# Designing an antibody Fv against a Nitrospira nucleotidyltransferase domain-containing protein

Target, a nucleotidyltransferase domain-containing protein from Nitrospira sp.: MRTIDTLSAQEHAALSDLRKRVDEALPGRSLRWTLFGSRARGDAEPDSDMDVLLELDVERLDLATKRRIRRLAGEVSLKHGLVISFLLVDQVQARERGDYSILTNIREEGIPL

Starting Fv, with heavy (HC) and light (LC) chains each numbered sequentially: VH: EVQLVESGGGLVQPGGSLRLSCAASGFTDTFNPMHWVRQAPGKGLEWVGWIVPGSGKTDYADSVKGRFTISADTSKNTAYLQMNSLRAEDTAVYYCARGNSGMEYWGQGTLVTVSS VL: DIQMTQSPSSLSASVGDRVTITCRASQDIRKNLAWYQQKPGKAPKLLIYSASTLQSGVPSRFSGSGSGTDFTLTISSLQPEDFATYYCQQNHGSKVTFGQGTKVEIK

The two are predicted to dock like this:
């Protein structure tokens, strides 16, 4: 399992750019960022998705906000030559998906950003 | 037109310090990684380290960790390599290079000679 | 650290020859590998990235293959301008390493 210090320069660049864009678009709303999937395990190919969990300080995430975040992901993906796949979680989902959910597995196995 | 230009090389005594600059032009993006790669006379390529200029994130080869520091001034599109506690084995041409999946752009290099 | 070992260290070949250079990683790096060409007094030039993807402007006589630990650069018909030193380079993790180089000389 990789740590944040073992990510490549390209992965760091893409994540830093993504974080900046999301934080500018939604100031104070991002709670936790986690890299998961093959890039967290260390078995990714160059064309593998960059799987990112973003937990938001938003009670219930609406469609407009989802579109906005996914548009930013698309821009970063094109720019850095990586495909970013978001899993977006609002506060309702965070409560309903408890310690026995897929979110618990991602938090335990992923790389905190 | 994308261009990288290294500067700051020269002759320095063992234990001394030197700062190299890598000026980038034609780049509008401050997040692409910038690498330093060195080549001792008659030898192969050795990676020194990288920086993501927008975030300041870095990593280094073990051979230089603790002695070399990479930094960037995004307002000047310039990266720097601060070299301290220089040793004879640090003698090399130092290149800066930039790219995502590979180092697509390279400067022409600047020579650093560490000698008594 | 991930060590990259190239074979051979040098080779002699004639124009028109098929040339094969290998690179072996000390651990599984998937396809996180690039190839570079360097001529004396010049900066390296990127030929191939992601093990097999040809960089824009690089002649199609160059090809790369491999995954995991074993990688190959092939020049299908060697040209006079291809006499140079070739390096592999892994970017699987945060640290980057180059192979020691393979010098391709005229026979």
């Amino acid at each position: 399992m990789r740590t944040i210090d073992t990510l490549s320069a390209q992965e760091h660049a893409a994540l830093s750019d993504l974080r900046k864009r999301v934080d500018e678009a939604l100031p104070g709303r991002s709670l936790r960022w986690t890299l998961f999937g093959s890039r967290a395990r260390g078995d990714a190919e160059p064309d593998s998705d960059m799987d990112v969990l973003l937990e938001l300080d938003v009670e219930r995430l609406d469609l407009a906000t989802k579109r906005r975040i996914r548009r930013l992901a698309g821009e970063v993906s094109l720019k850095h030559g990586l495909v970013i796949s978001f899993l977006l979680v609002d506060q309702v989902q965070a409560r309903e998906r408890g310690d026995y959910s897929i979110l618990t597995n991602i938090r335990e196995e992923g790389i905190p950003l | 037109e994308v261009q990288l230009v290294e500067s700051g090389g020269g002759l320095v005594q063992p234990g001394g310090s030197l700062r190299l600059s890598c000026a980038a032009s034609g780049f509008t993006d401050t997040f692409n990684p910038m690498h330093w790669v060195r080549q001792a006379p008659g030898k192969g390529l050795e990676w020194v380290g990288w920086i993501v200029p927008g975030s300041g994130k870095t990593d280094y080869a073990d051979s230089v960790k603790g002695r070399f520091t990479i930094s960037a001034d995004t307002s000047k599109n310039t990266a720097y390599l601060q070299m301290n506690s220089l040793r004879a084995e640090d003698t090399a041409v130092y290149y800066c290079a930039r790219g995502n999946s590979g180092m697509e752009y390279w400067g022409q290099g600047t020579l650093v000679t560490v000698s008594s | 650290d991930i060590q990259m070992t190239q074979s051979p260290s040098s080779l002699s070949a004639s124009v028109g020859d098929r040339v094969t250079i290998t690179c072996r990683a000390s651990q599984d790096i998937r396809k996180n590998l690039a190839w570079y060409q360097q001529k004396p007094g010049k900066a390296p030039k990127l030929l191939i990235y992601s093990a097999s993807t040809l960089q824009s402007g690089v002649p199609s006589r160059f090809s790369g293959s491999g995954s995991g630990t074993d990688f190959t650069l092939t020049i299908s018909s060697l040209q006079p301008e291809d006499f140079a030193t070739y390096y592999c380079q892994q970017n699987h993790g945060s640290k980057v390493t180059f192979g020691q180089g393979t010098k391709v000389e005229i026979k």

Every structure and binding effect described here was predicted by computation rather than measured.

## CDR-H1 and the target helices

Variant 1 made the changes HC D29E, HC F31L and HC D59Y in the starting design, which served as the template. In CDR-H1, HC D29 formed a salt bridge with target K79 but lay near the like-charged target D17, while HC F31 rested on target S16, D17 and K20. HC D59, in CDR-H2, had no consistent partner. The variant underperformed in silico and was set aside. No reliable complex could be modelled, so the responsible change remained unknown.

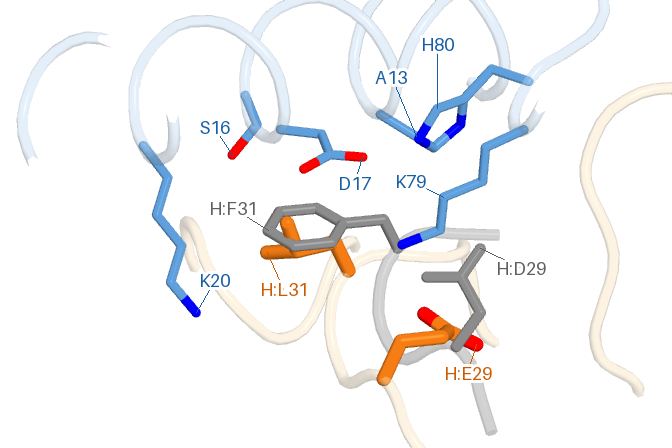
HC F31L and HC D29E near target S16, D17, K20 and K79, with old side chains in gray, new ones in orange and target residues in blue. Here and below, any dashes link polar atoms that lie close in one sampled model; some don't hold up in repeat predictions, and the text doesn't count them.

Variant 2 carried only HC D29N, replacing the carboxylate that paired with target K79 with a neutral amide. This was predicted to be very harmful, and the binding mode became uncertain. Loss of the salt bridge may have mattered in this template, where no other change could compensate.

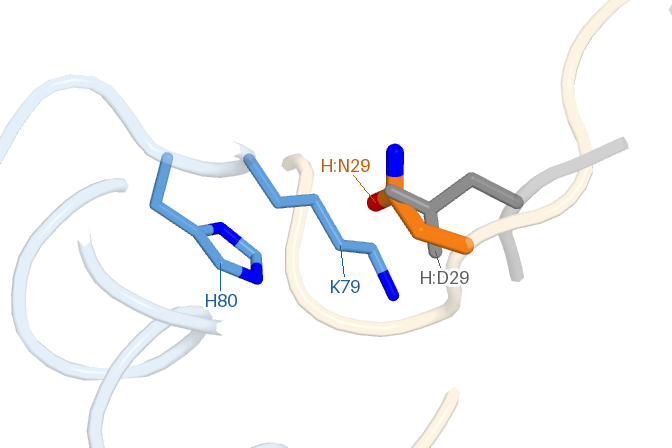
HC D29N, overlaid on the template's pose, beside target K79 and H80.

## CDR-L3 and the target's N-terminal region

Variant 3 combined HC F31W, HC K57V and LC S94Y. HC F31 lay against target S16, D17 and K20, and HC K57 in CDR-H2 against target H12. LC S94 in CDR-L3 hydrogen-bonded to the backbone of target D5 and T6. The combination was predicted to destabilize the complex severely and gave no dependable structure. The larger rings may have crowded their sites, although their effects were not separated from removal of the lysine.

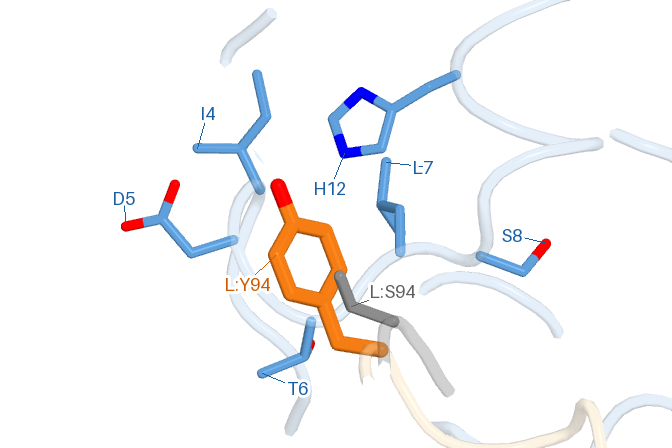
LC S94Y, overlaid on the template's pose, near target D5, T6, L7 and S8.

Variant 4 introduced LC G93Q at a CDR-L3 glycine that only grazed target R2, T6, L7 and S8. The change was predicted to be harmless but offered no clear gain, and it was not kept. Glutamine brushed the same residues, while LC S94 lost its hydrogen bond to target D5. The position apparently had room for a side chain but little for it to grip.

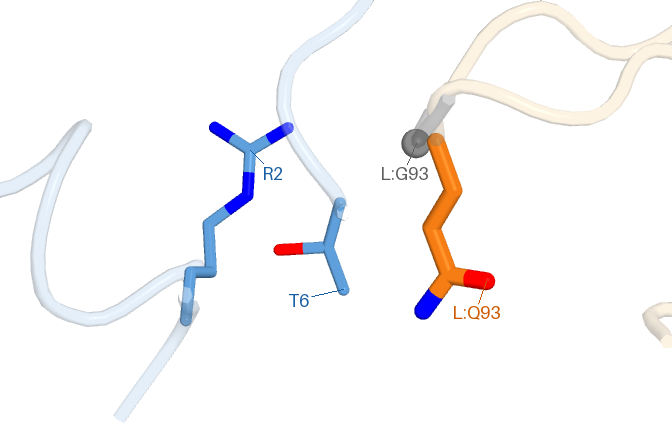
LC G93Q beside target R2 and T6.

## CDR-H3 and the patch around target Q10 and H80

Variant 5 brought together HC S101L, LC N32T and LC S94T. HC S101 in CDR-H3 hydrogen-bonded to target Q10, LC N32 in CDR-L1 touched target P46, and LC S94 held the backbone of target D5 and T6. It underperformed badly in silico and could not be placed reliably on the target. Leucine cannot make a side-chain hydrogen bond and threonine adds a branch near the backbone, so any of the changes could have contributed.

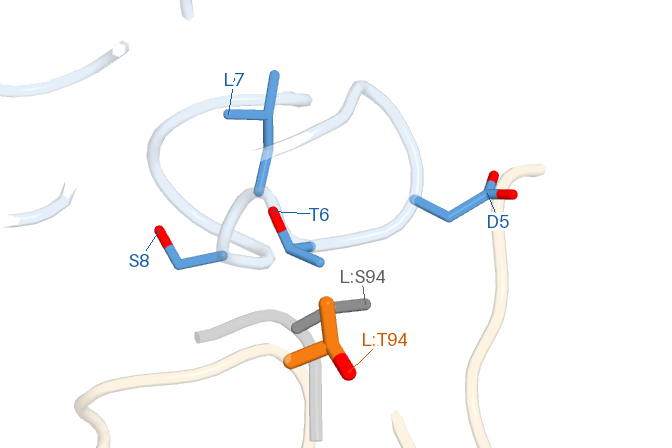
LC S94T near target D5, T6, L7 and S8.

Variant 6 comprised HC D29L, HC N100D and HC S101Q. In the template, HC D29 sat near target K79 and D17, HC N100 in CDR-H3 leaned on target Q10 and H80, and HC S101 bonded to target Q10. This variant outperformed the template by a wide margin in silico and replaced it.

HC D100 kept the earlier packing and added a hydrogen bond to target H80, while HC Q101 bonded to the backbone of target G81. HC L29 made no persistent contact, but the backbone of neighbouring HC T30 now bonded to target K79. LC S94 lost its bond to target D5. A carboxylate is a good acceptor for a histidine NH, and removing the charge near target D17 may have eased repulsion. Together these effects plausibly outweighed the lost salt bridge, although no single change could be credited.

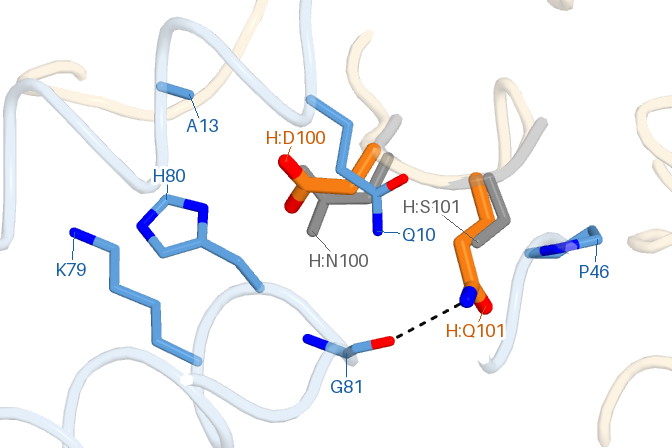
HC N100D and HC S101Q near target Q10, H80 and G81.

Variant 7 applied HC F31E, HC V52Y and HC D100T to the new template. HC F31 covered target S16, D17 and K20, HC V52 in CDR-H2 touched target H12 and A13, and HC D100 bonded to target H80. The set was predicted to be harmful. HC Y52 reached additional residues, target S16 and H80, and new hydrogen bonds joined HC S55 to target H12 and the LC H92 backbone to target R2. However, HC E31 left its helix patch for target K79, and the bonds from HC positions 30 and 100 disappeared. The contacts gained were apparently worth less than those lost.

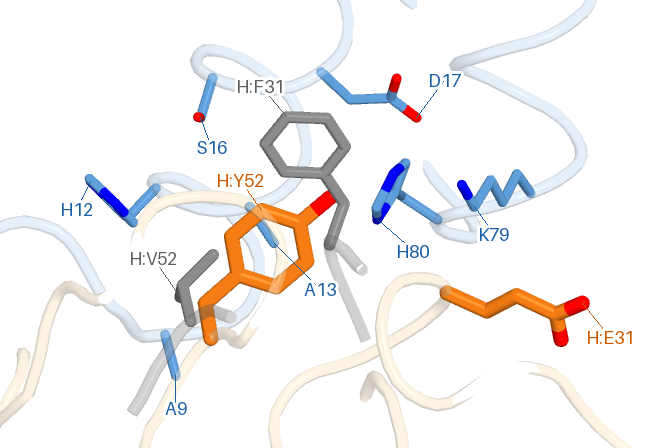
HC V52Y and HC F31E near target H12, A13, S16, K79 and H80.

Variant 8 contained HC D100Q, LC R30E and LC K31Y. HC D100 engaged target Q10 and H80. In CDR-L1, LC R30 lay on target D43 and E45, and LC K31 contacted target E45 and P46. The changes were predicted to destabilize the complex greatly, and no trustworthy model emerged. Reversing a charge beside an acidic loop was a plausible cause, as was disturbing the bond to target H80.

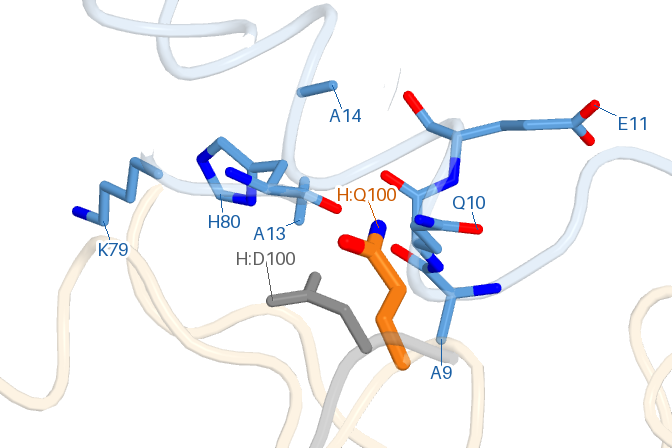
HC D100Q, overlaid on the template's pose, near target Q10, A13 and H80.

## CDR-H1 along the helix from target A9 to K20

Variant 9 joined HC F31W, HC P33L and HC Q101N. HC F31 and HC P33 lay along one target helix, the former on S16, D17 and K20 and the latter on A9 and A13. HC Q101 bonded to target G81. In silico, the variant underperformed heavily, with no well-defined binding mode. The larger residues may not have fitted against the helix, and the shorter amide may have fallen short of its partner.

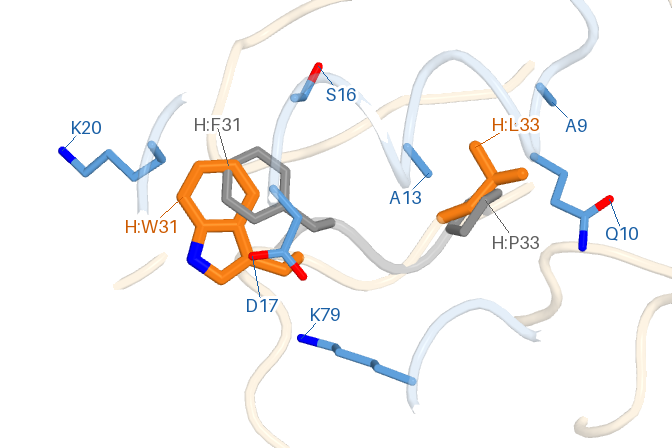
HC F31W and HC P33L against target A9, A13, S16, D17 and K20.

Variant 10 made the single change HC T30W, at the residue whose backbone bonded to target K79. It was predicted to be strongly harmful. Tryptophan rested against target K20, and the backbone bond was gone. The bulky ring probably shifted the loop, illustrating how a side chain can matter even when the contact belongs to the main chain.

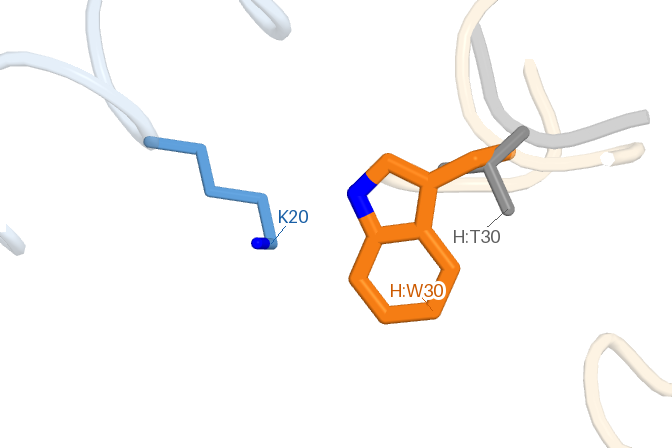
HC T30W beside target K20.

## The helical face and the loop around target P46

Variant 11 consisted of HC F31P, HC D100N and LC S50E. HC F31 contacted target S16, D17 and K20, HC D100 bonded to target H80, and LC S50 in CDR-L2 touched target P46. A large destabilization of the complex was predicted, and the new contacts could not be assigned. Possible causes included losing the aromatic ring, neutralizing the partner of target H80 and bringing a negative charge toward the acidic loop.

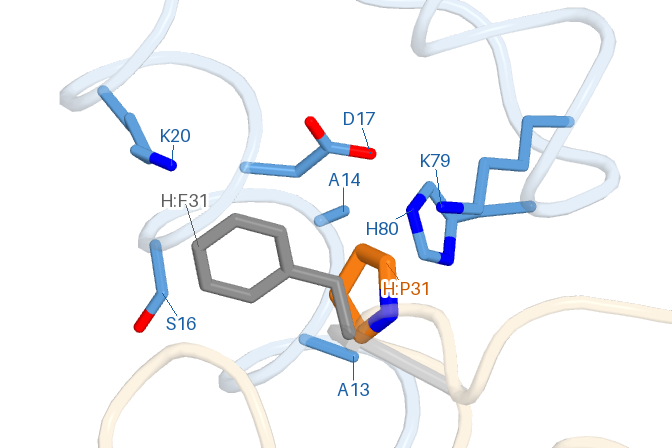
HC F31P, overlaid on the template's pose, near target S16, D17 and K20.

Variant 12 carried HC P33L, HC K57P and LC S50F. HC P33 sat on target A9 and A13, and LC S50 on target P46. In this template, HC K57 touched target H12 and also formed a salt bridge with target D5. The variant underperformed sharply in silico and yielded no credible complex. Proline could not preserve the salt bridge, and the other changes may have overfilled closely fitting sites.

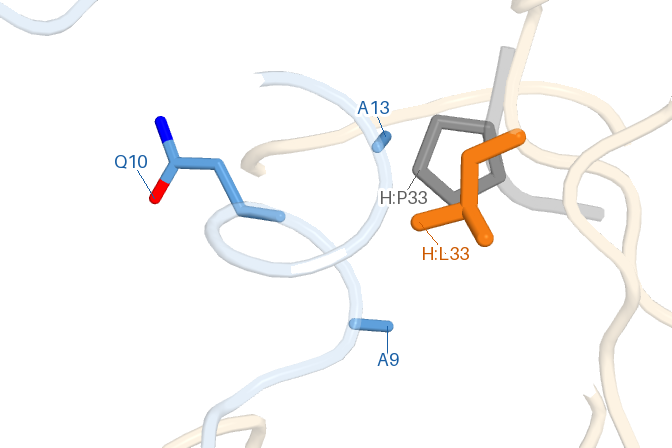
HC P33L beside target A9, Q10 and A13.

Variant 13 tested LC K31M alone. The lysine lay against target P46 and bonded through its backbone to target E45. Methionine was predicted to be very harmful, leaving the Fv without a reliable placement. Because it is similar in length to lysine but uncharged, the result suggested that positive charge mattered near target D43 and E45.

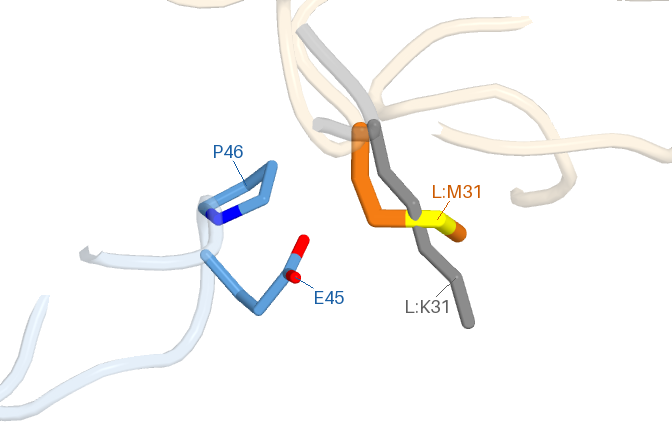
LC K31M, overlaid on the template's pose, beside target E45 and P46.

## The heavy-chain loops between target D17 and H80

Variant 14 introduced HC F31Y, adding a hydroxyl to the ring that lay on target S16, D17 and K20. The change was predicted to be helpful, and this variant became the template. Tyrosine kept the same partners, and HC V52 gained contact with target A9. The hydroxyl may have suited this polar patch, but no new hydrogen bond appeared, so the contacts explained the gain only in part.

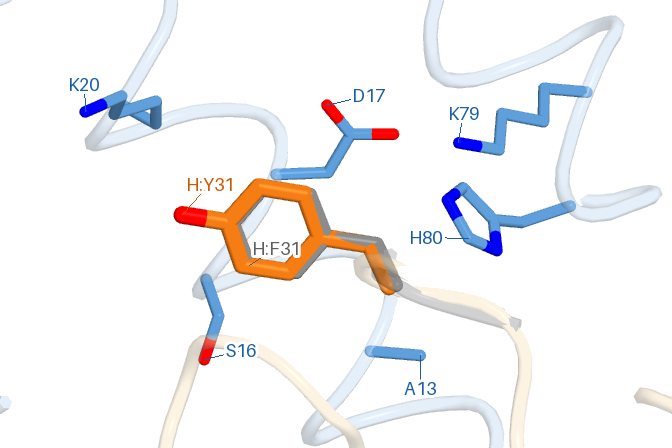
HC F31Y against target S16, D17 and K20.

Variant 15 combined HC V52F, HC D100Q and LC R30G. HC V52 fitted against target A9 and A13, HC D100 bonded to target H80, and LC R30 lay along target D43 and E45. These changes were predicted to destabilize the complex severely, and its geometry was unresolved. Crowding at the alanines, a disturbed histidine bond or loss of arginine at the acidic loop could each have contributed.

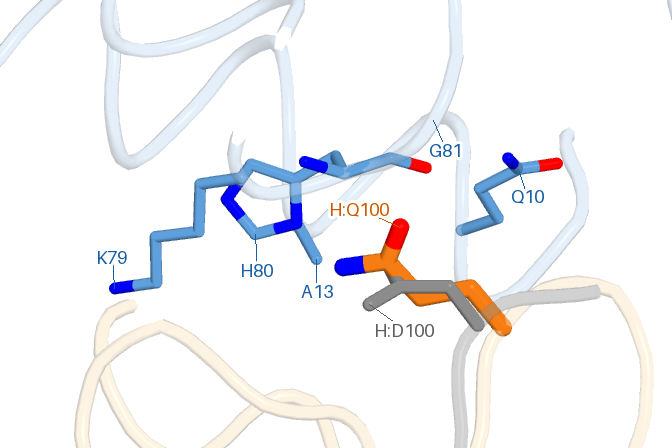
HC D100Q, overlaid on the template's pose, near target Q10, H80 and G81.

Variant 16 used HC Y31S to remove the ring spanning target S16, D17 and K20. It underperformed the template in silico. Serine retained only target D17 from that patch, though it hydrogen-bonded to target K79, and HC Q101 gained packing against target G81. Meanwhile, HC T30 lost its bond to target K79 and HC V52 lost contact with target A9. A small polar residue seemed unable to replace the ring's broad coverage.

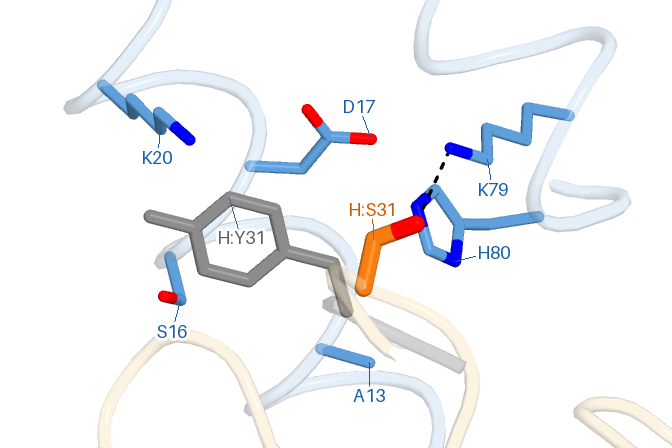
HC Y31S near target S16, D17, K20 and K79.

Variant 17 made the changes HC Y31R, HC V52I and HC D100K. HC Y31 covered target S16, D17 and K20, HC V52 met target A9 and A13, and HC D100 engaged target Q10 and H80. The combination was predicted to be highly harmful and produced no dependable model. Lysine probably could not replace aspartate as a partner for histidine, but the lost ring and the larger isoleucine may also have played a part.

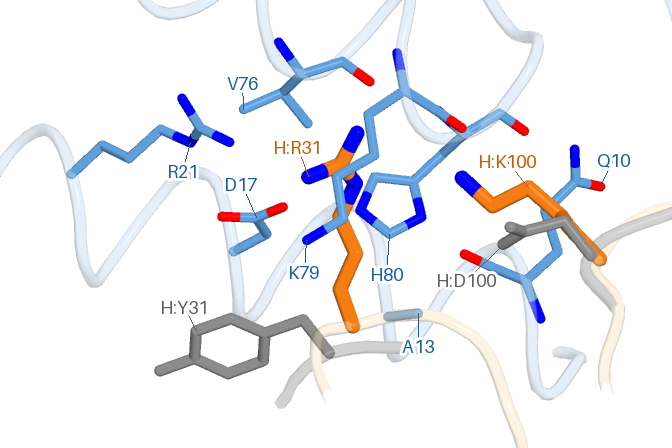
HC Y31R and HC D100K, overlaid on the template's pose, near target Q10, D17 and H80.

## The whole interface

Variant 14 was the best design overall. It carried HC D29L, HC F31Y, HC N100D and HC S101Q, far outperformed the starting Fv in silico, and had a confidently modelled interface.

Final design: VH: EVQLVESGGGLVQPGGSLRLSCAASGFTLTYNPMHWVRQAPGKGLEWVGWIVPGSGKTDYADSVKGRFTISADTSKNTAYLQMNSLRAEDTAVYYCARGDQGMEYWGQGTLVTVSS VL: DIQMTQSPSSLSASVGDRVTITCRASQDIRKNLAWYQQKPGKAPKLLIYSASTLQSGVPSRFSGSGSGTDFTLTISSLQPEDFATYYCQQNHGSKVTFGQGTKVEIK

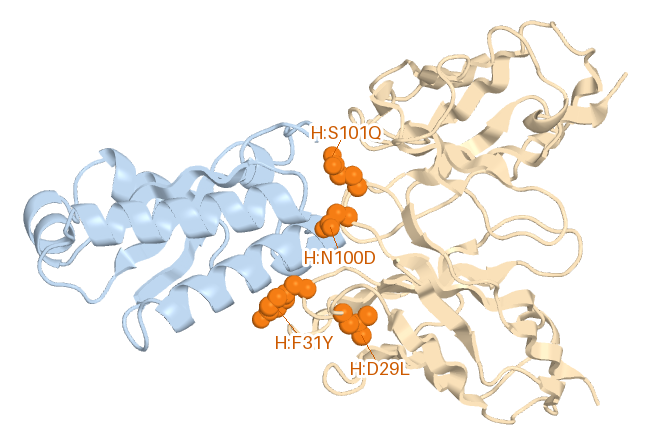
The final complex, with the target in pale blue, the binder in pale orange and side chains that differ from the start as orange spheres.

On the target's helices, the predictions favored tyrosine at HC 31, ahead of phenylalanine and serine, to cover target S16, D17 and K20. Compact HC P33 and HC V52 fitted over target A9 and A13, with HC W50 and HC K57 against target H12. HC T30 supplied a backbone bond to target K79, and HC D100 a hydrogen bond to target H80. That aspartate was favored as part of a set with HC L29 and HC Q101, neither of which was a steady contact in the final model.

On the light chain, the predictions favored retaining basic LC R30 and LC K31 beside target D43 and E45, small polar LC N32 and LC S50 against target P46, and LC S94 along target T6. The clearest changes to avoid, each tested alone, were HC D29N, HC T30W, HC Y31S and LC K31M. Added bulk at HC 33, HC 52 or LC 94, replacement of HC D100, and acidic residues facing the target's acidic loop also appeared unfavorable, although that evidence came only from combined changes.